Biochemist: The target is a DUF2019 domain-containing protein from Bacteroidota, possibly just one domain of it: MTKRLEISRTEIEEKFLQHSVQHGVLYVNGDYKKANKLHKELHNLYNHAKEQREEELFSEMLDNPDEYVKLWAAIFTLKSKPDIAENILKKLSTNSKVKMTASATLHLWKEGKLELLL

The starting design is a 91-residue minibinder: VKFKDLFGKELLKLINSQGGKDGLVKLLKDNKDDEDLIEALEEIAKKPGKFSKTFQIVLIVHLDKAEKDDEISKKIKKAAKKARKALKKAQ

The two are predicted to dock like this:
């Protein structure tokens, strides 16, 4: 049995909050190299949470007031709790600073292609 | 600033200024036969890596929507298809 080094749930949560906001800022600023690095970090946090059975932390973040946090929390919640995550993404796609990404996420999810964003 | 000179940050700002969830589709509808807009789409096709992975994916989805919109000109749809294919290759 091989496992990665465990990361505390608190550390996953803290890094997720930081990286989702940082990715959003870098994305809108057109800093594609740094945004890609943060996307990879978010991907790694998602996998750590899954491996440690801590995925519910993302659904708990859906109530966070920051729209970048809501976006990534919904992306990472779609597979486990699709109804709740879809509702959040629909709201974000209507009027938010992440509306185009939220709309694209819903489209990918409906076509079974969410893995492109994960 | 000409459409063709827009990259990353400025393109995203322009799209977001369109309102609603389909800002890119709206931009393409409202600027029928705009040569500068066609050149901007062709510039995306030439340099897809000048956008983040996330933005490339967002563009792929919304350009696909634009290609299927009955109100967007065939000339713009052709340029959108070219850009979308280049973005998909860059993935």
């Amino acid at each position: 049995m091989t496992k990665r080094l465990e990361i505390s749930r608190t550390e996953i949560e803290e890094k997720f909050l930081q990286h989702s906001v940082q990715h959003g800022v870098l994305y809108v600023n057109g800093d594609y190299k740094k945004a890609n690095k943060l996307h990879k970090e978010l991907h790694n946090l998602y996998n750590h949470a899954k491996e440690q059975r801590e995925e519910e932390l993302f659904s708990e973040m859906l109530d966070n007031p920051d729209e970048y946090v809501k976006l990534w929390a919904a992306i990472f919640t779609l597979k486990s709790k699709p109804d709740i995550a879809e509702n959040i993404l629909k709201k974000l796609s209507t009027n938010s600073k992440v509306k185009m990404t939220a709309s694209a996420t819903l489209h990918l999810w409906k076509e079974g292609k969410l893995e492109l964003l994960l | 600033v000409k459409f063709k000179d827009l990259f990353g940050k400025e393109l995203l700002k322009l799209i977001n200024s369109q309102g609603g969830k389909d800002g890119l589709v709206k931009l393409l509808k409202d600027n029928k036969d705009d040569e500068d807009l066609i050149e901007a789409l062709e510039e995306i096709a030439k340099k897809p890596g000048k956008f983040s992975k996330t933005f490339q994916i967002v563009l792929i989805v919304h350009l696909d929507k634009a290609e299927k919109d009955d109100e967007i000109s065939k000339k713009i749809k052709k340029a959108a298809k070219k850009a979308r294919k280049a973005l998909k290759k860059a993935q």

How does it sit?

Structural biologist: All structures and binding effects here are computed predictions, not laboratory measurements. The binder lies against a mostly helical site. Its helix 4 supplies T54 and F55 beside target Y27, and I57, V58 and V61 along a largely nonpolar surface including target M100, A104, L108, L116 and L117. Binder T54 also hydrogen-bonds to target H23 and H39. Helix 1 reaches target Y27, V28, N29 and M100.

Biochemist: The first trial is L12V+K74D. What do those residues touch?

Structural biologist: Binder L12 rests against target Y27 and V28, while K74, in helix 5, has no stable contact. The pair is predicted to improve binding and becomes the working design. V12 keeps V28, D74 stays clear of the target, and binder N16 now meets Y27. The smaller valine may let helix 1 settle differently, but neither substitution can be credited alone.

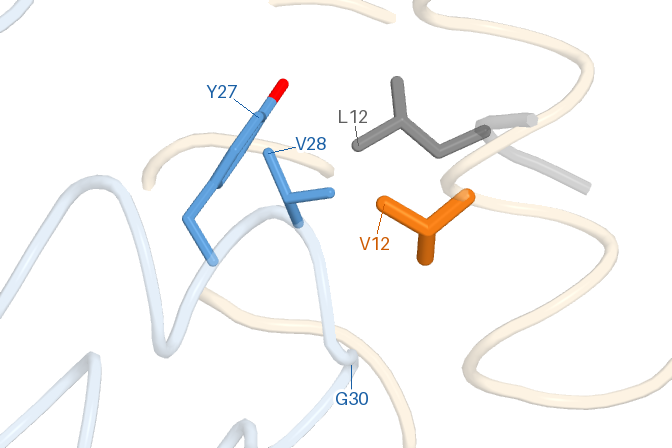
L12V beside target Y27, V28 and G30, with the old side chain gray, the new one orange and target residues blue. Here and below, any dashes link polar atoms that lie close in one sampled model; only those that persist from model to model count as bonds in the text.

Biochemist: What about K50R, in a binder loop?

Structural biologist: The lysine lies against target Y32. Predicted affinity is essentially unchanged, so K50 stays. Arginine makes the same contact, suggesting that either long, positive side chain can lie along the ring.

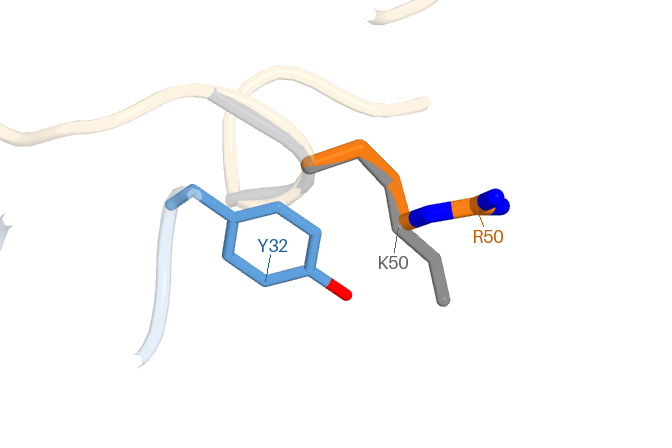
K50R with target Y32.

Biochemist: And I15V, back in helix 1?

Structural biologist: In the working design, I15 only grazes target M100. The variant scores above it and is carried forward. Valine also just grazes M100, but binder V12 gains target Y27, K65 gains target H107, and G20 forms a backbone hydrogen bond to target S103, while V58 loses target A104. The benefit may come from a small adjustment in overall fit.

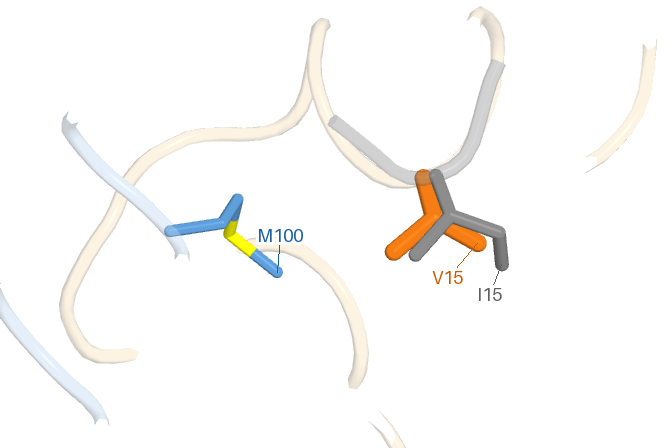
I15V with target M100.

Biochemist: What happens with Q18T?

Structural biologist: Binder Q18, in the loop after helix 1, leans on target M100. Predicted affinity decreases sharply, and glutamine stays. Threonine gives up M100 and makes a backbone hydrogen bond to target K99; the binder's G20 and K65 contacts also go. A short, branched side chain probably cannot cover the methionine.

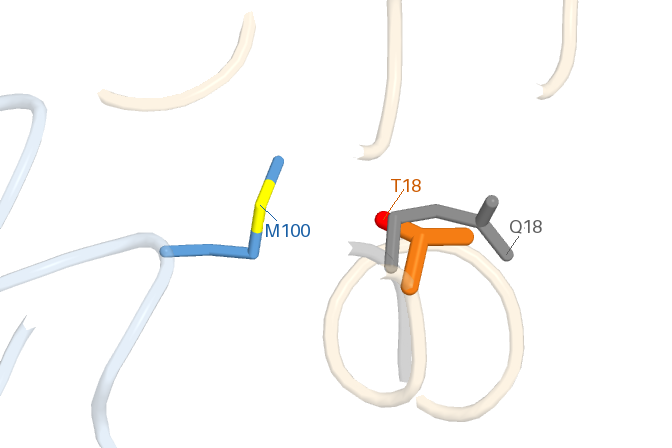
Q18T with target M100.

Biochemist: How does D5K+G19P fare?

Structural biologist: Both are binder loop positions: D5 has no lasting contact, and G19 brushes target M100. The pair scores level with the working design and is not kept. K5 remains out of contact, and P19 brushes target K99. Among other changes, binder K9 and V12 gain target G30, and V15 sits closer against M100 as Q18 leaves it. These gains and losses may cancel.

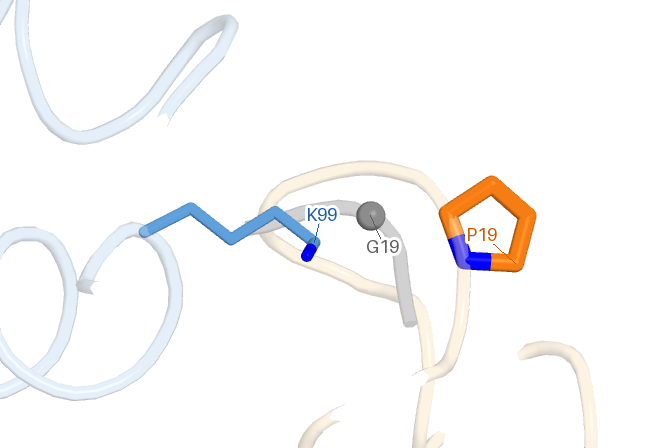
G19P with target K99.

Biochemist: Does K21L change anything?

Structural biologist: At this stage, that binder loop lysine makes only glancing contact with target S103. The substitution is predicted to impair binding and is dropped. Leucine sits more fully against S103, and binder V58 regains target A104 while V12 loses target Y27. A hydrophobic group may be poorly suited beside the serine hydroxyl, though the contacts give no clear explanation.

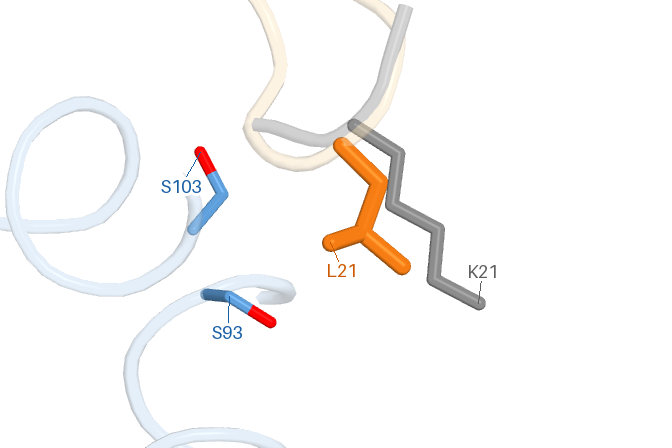
K21L with target S93 and S103.

Biochemist: What does Q18L do?

Structural biologist: It replaces the glutamine lying against target M100. Predicted affinity increases, and L18 joins the working design. Leucine keeps that contact, and its nonpolar surface probably suits methionine better than an amide does. The binder's G20 and K65 contacts disappear here too, as does V12's with target Y27, so they seem dispensable.

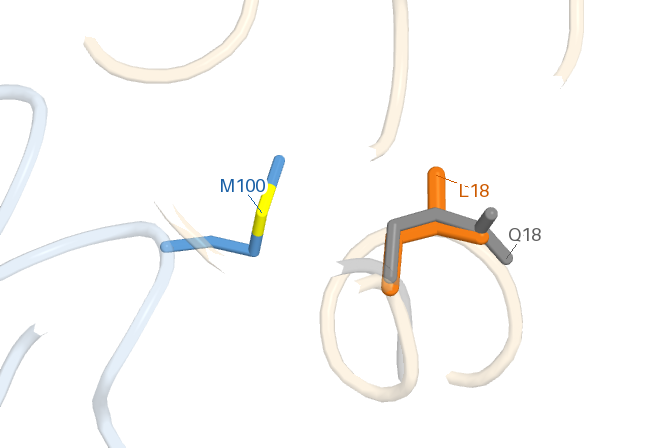
Q18L with target M100.

Biochemist: And L18N from there?

Structural biologist: That exchanges the leucine on target M100 for a polar residue of similar size. It scores far below the working design, so leucine stays. N18 has no persistent target contact, although binder N16 reaches M100 and V12 regains target Y27. Taken together, the variants suggest that position 18 needs reach and nonpolar surface: glutamine offers some, leucine more nonpolar surface, and threonine and asparagine too little.

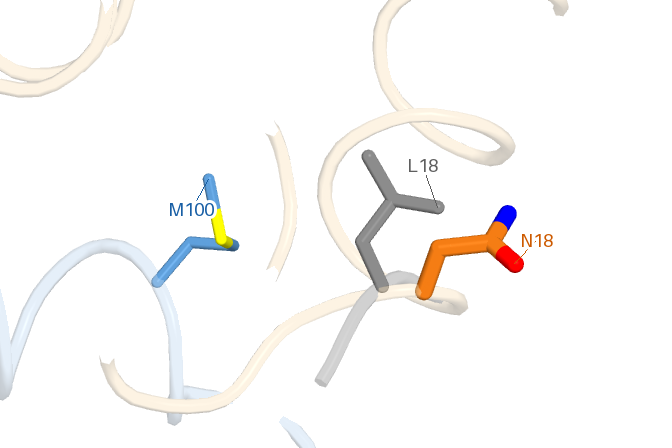
L18N with target M100.

Biochemist: What about H62F, in helix 4?

Structural biologist: Binder H62 both touches target M100 and hydrogen-bonds to its backbone. The substitution is predicted to impair binding and is set aside. Phenylalanine still touches M100 but cannot make that bond, and binder L18 loses its hold on the methionine. Either loss could account for the result.

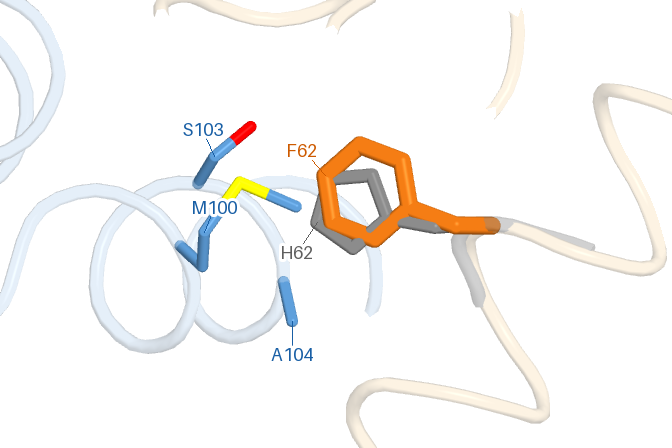
H62F with target M100, S103 and A104.

Biochemist: How does K9R compare?

Structural biologist: Binder K9, in helix 1, lies against target N29. Predicted affinity holds steady, and lysine is retained. Arginine meets the same residue, so its larger charged group apparently adds nothing.

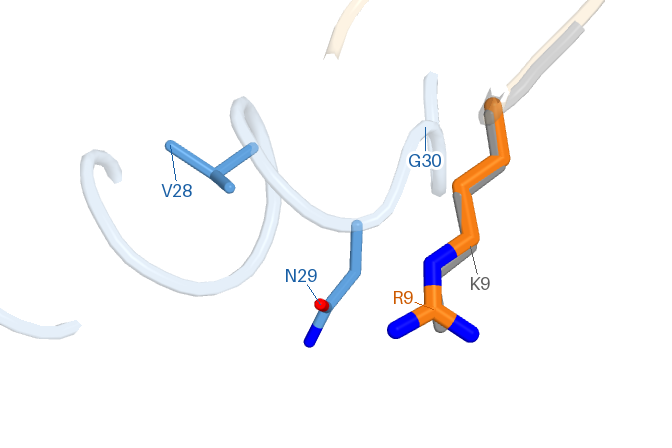
K9R with target V28, N29 and G30.

Biochemist: And S17A, further along that helix?

Structural biologist: Binder S17 only skims target K99. Predicted affinity decreases, so serine stays. Alanine skims K99 too, and binder K9 gains target G30. These contacts do not explain the decline.

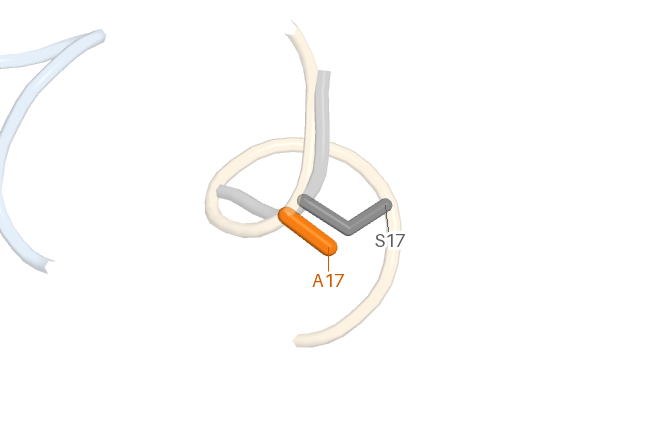
S17A, with no target residue near enough to be drawn.

Biochemist: What happens with S52R+F55D?

Structural biologist: Binder S52, in a loop, touches target Y32, and F55, in helix 4, rests against target Y27. The pair is predicted to impair binding severely and is discarded. The binder shifts position: R52 meets Y27, while D55 makes no stable contact. Helix 1 loses its contacts with target N29 and V28 and its hydrogen bond to Y27. Replacing an aromatic ring with a charge plausibly disrupts this patch, but the arginine may share the blame.

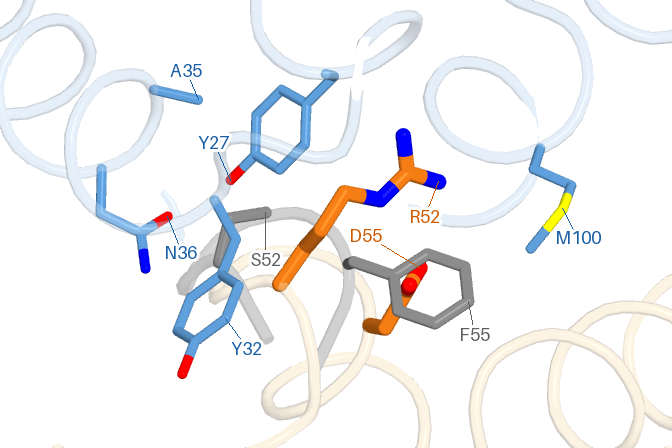
S52R+F55D with target Y27, Y32, A35, N36 and M100.

Biochemist: What about F55L alone?

Structural biologist: Again the phenyl ring against target Y27 is removed. The variant scores below the working design, and F55 stays. Leucine still touches Y27, but binder N16 loses it altogether, while V12 gains it and L18 makes a backbone hydrogen bond to target K99. A broad, flat ring probably fits the tyrosine better than an aliphatic group.

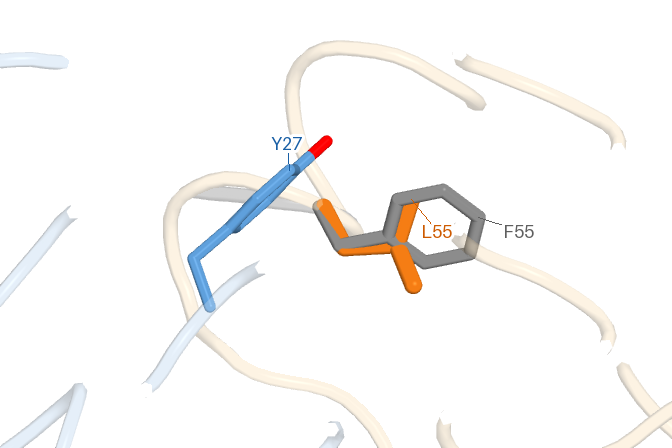
F55L with target Y27.

Biochemist: How does S17G go?

Structural biologist: This removes the binder side chain at the position skimming target K99. It scores about even with the working design and is not adopted. Glycine keeps the faint contact. Since it also lacks a hydroxyl, losing that group cannot by itself explain alanine's result. Backbone preferences near the helix end might matter.

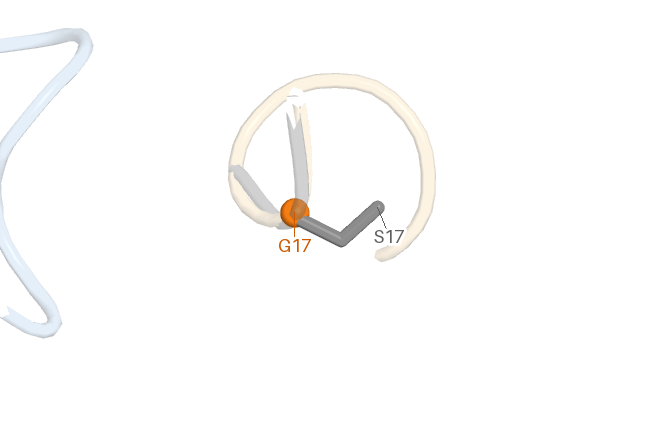
S17G, with no target residue close enough to appear.

Biochemist: And its neighbor, with N16S?

Structural biologist: Binder N16 lies against target Y27 and hydrogen-bonds to it. Predicted affinity hardly moves, so asparagine remains. Serine only brushes target Y27 and K99. Binder V12 regains Y27 and G20 its bond to target S103, while I57 loses target L108. The asparagine's hydrogen bond seems either minor or readily compensated.

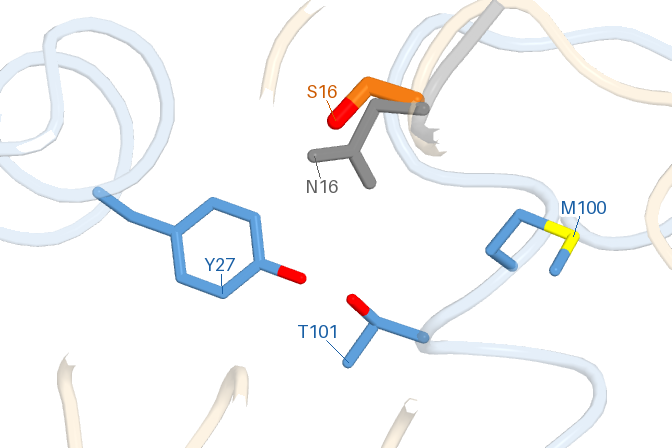
N16S with target Y27, M100 and T101.

Biochemist: What about K9S+N16Q?

Structural biologist: Binder K9 touches target N29, and N16 has that bond to target Y27. The pair is predicted to leave binding much the same and is not carried forward. S9 still meets N29, and Q16 preserves both the contact and the bond with Y27. Among other changes, binder K13 gains target V28 and I57 loses target L108. Both positions appear tolerant, though opposing effects could be hidden.

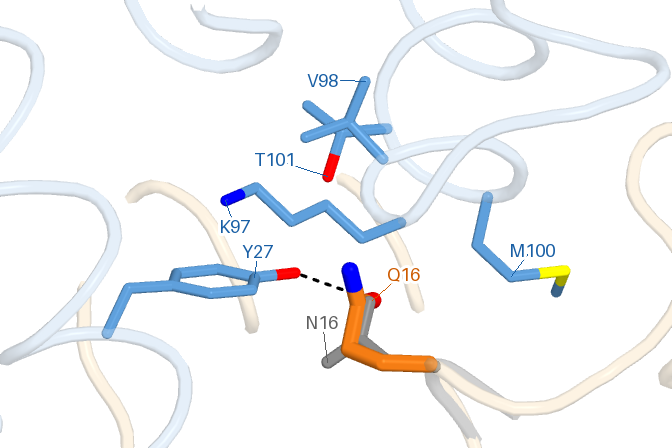
N16Q with target Y27, K97, V98, M100 and T101.

Biochemist: What does K53L do in helix 4?

Structural biologist: Binder K53 makes a backbone hydrogen bond to target N36 and rests against target H39. Predicted affinity stays about the same, and K53 remains. Leucine preserves both interactions, suggesting that the positive charge contributes little.

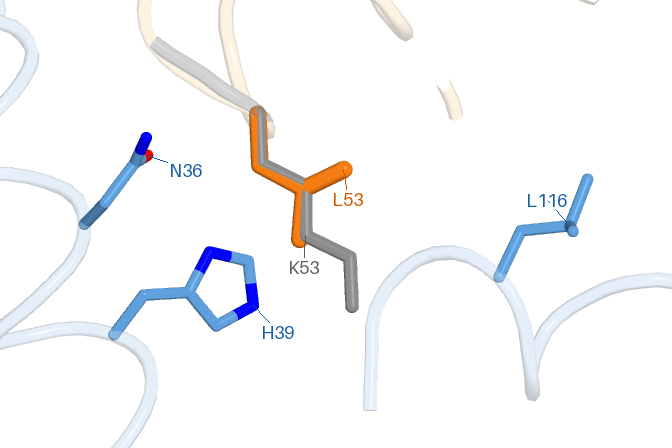
K53L with target N36, H39 and L116.

Biochemist: And K53F?

Structural biologist: That replaces the same lysine, beside target N36 and H39, with a ring. It scores on a par with the working design and is not kept. F53 retains the backbone bond but leans on N36 instead of H39, and binder I57 loses target L108. The tolerance here fits an interaction made through the backbone, which all these residues can supply.

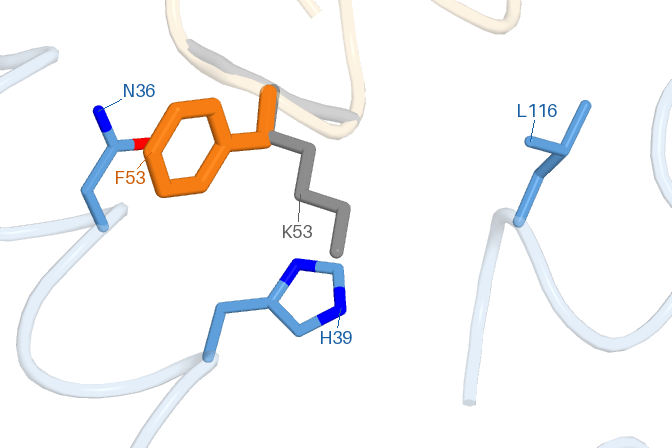
K53F with target N36, H39 and L116.

Biochemist: Which design comes out best overall?

Structural biologist: The one carrying L12V+I15V+Q18L+K74D. It scores far above the starting design, and its interface is predicted with confidence. Its sequence is: VKFKDLFGKELVKLVNSLGGKDGLVKLLKDNKDDEDLIEALEEIAKKPGKFSKTFQIVLIVHLDKAEKDDEISDKIKKAAKKARKALKKAQ

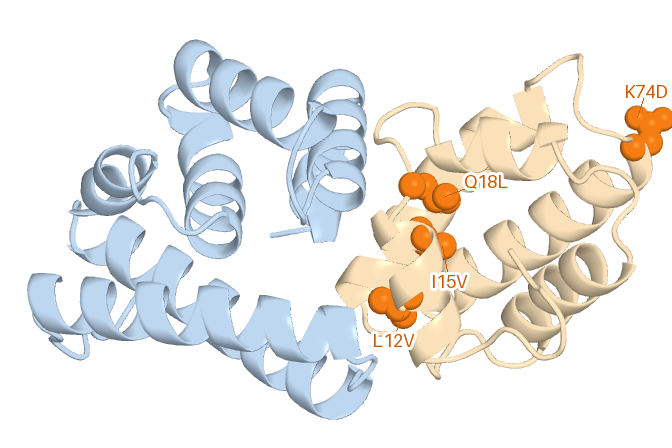
The whole final complex, with the target pale blue, the binder pale orange and side chains that differ from the start as orange spheres.

Biochemist: So what does this target want from a binder?

Structural biologist: The predictions favor good coverage of target M100 and Y27. Around M100, they favor leucine at binder position 18 and histidine at 62, which can hydrogen-bond to the target backbone. Against Y27, they favor an aromatic ring at 55. Valine is preferred to isoleucine at 15, and valine at 12 is supported only together with D74.

The rest of the modelled core is binder T54, bonding to target H23 and H39, and the nonpolar I57, V58 and V61, spanning target M100 to L117. No trial substitutes them, so their role is inferred from contacts alone. Binder positions 9, 16, 50 and 53 accept the alternatives tried without predicted gain.

The predictions argue against short polar residues at binder position 18, phenylalanine at 62, leucine at 21 or 55, alanine at 17, and the combination S52R+F55D.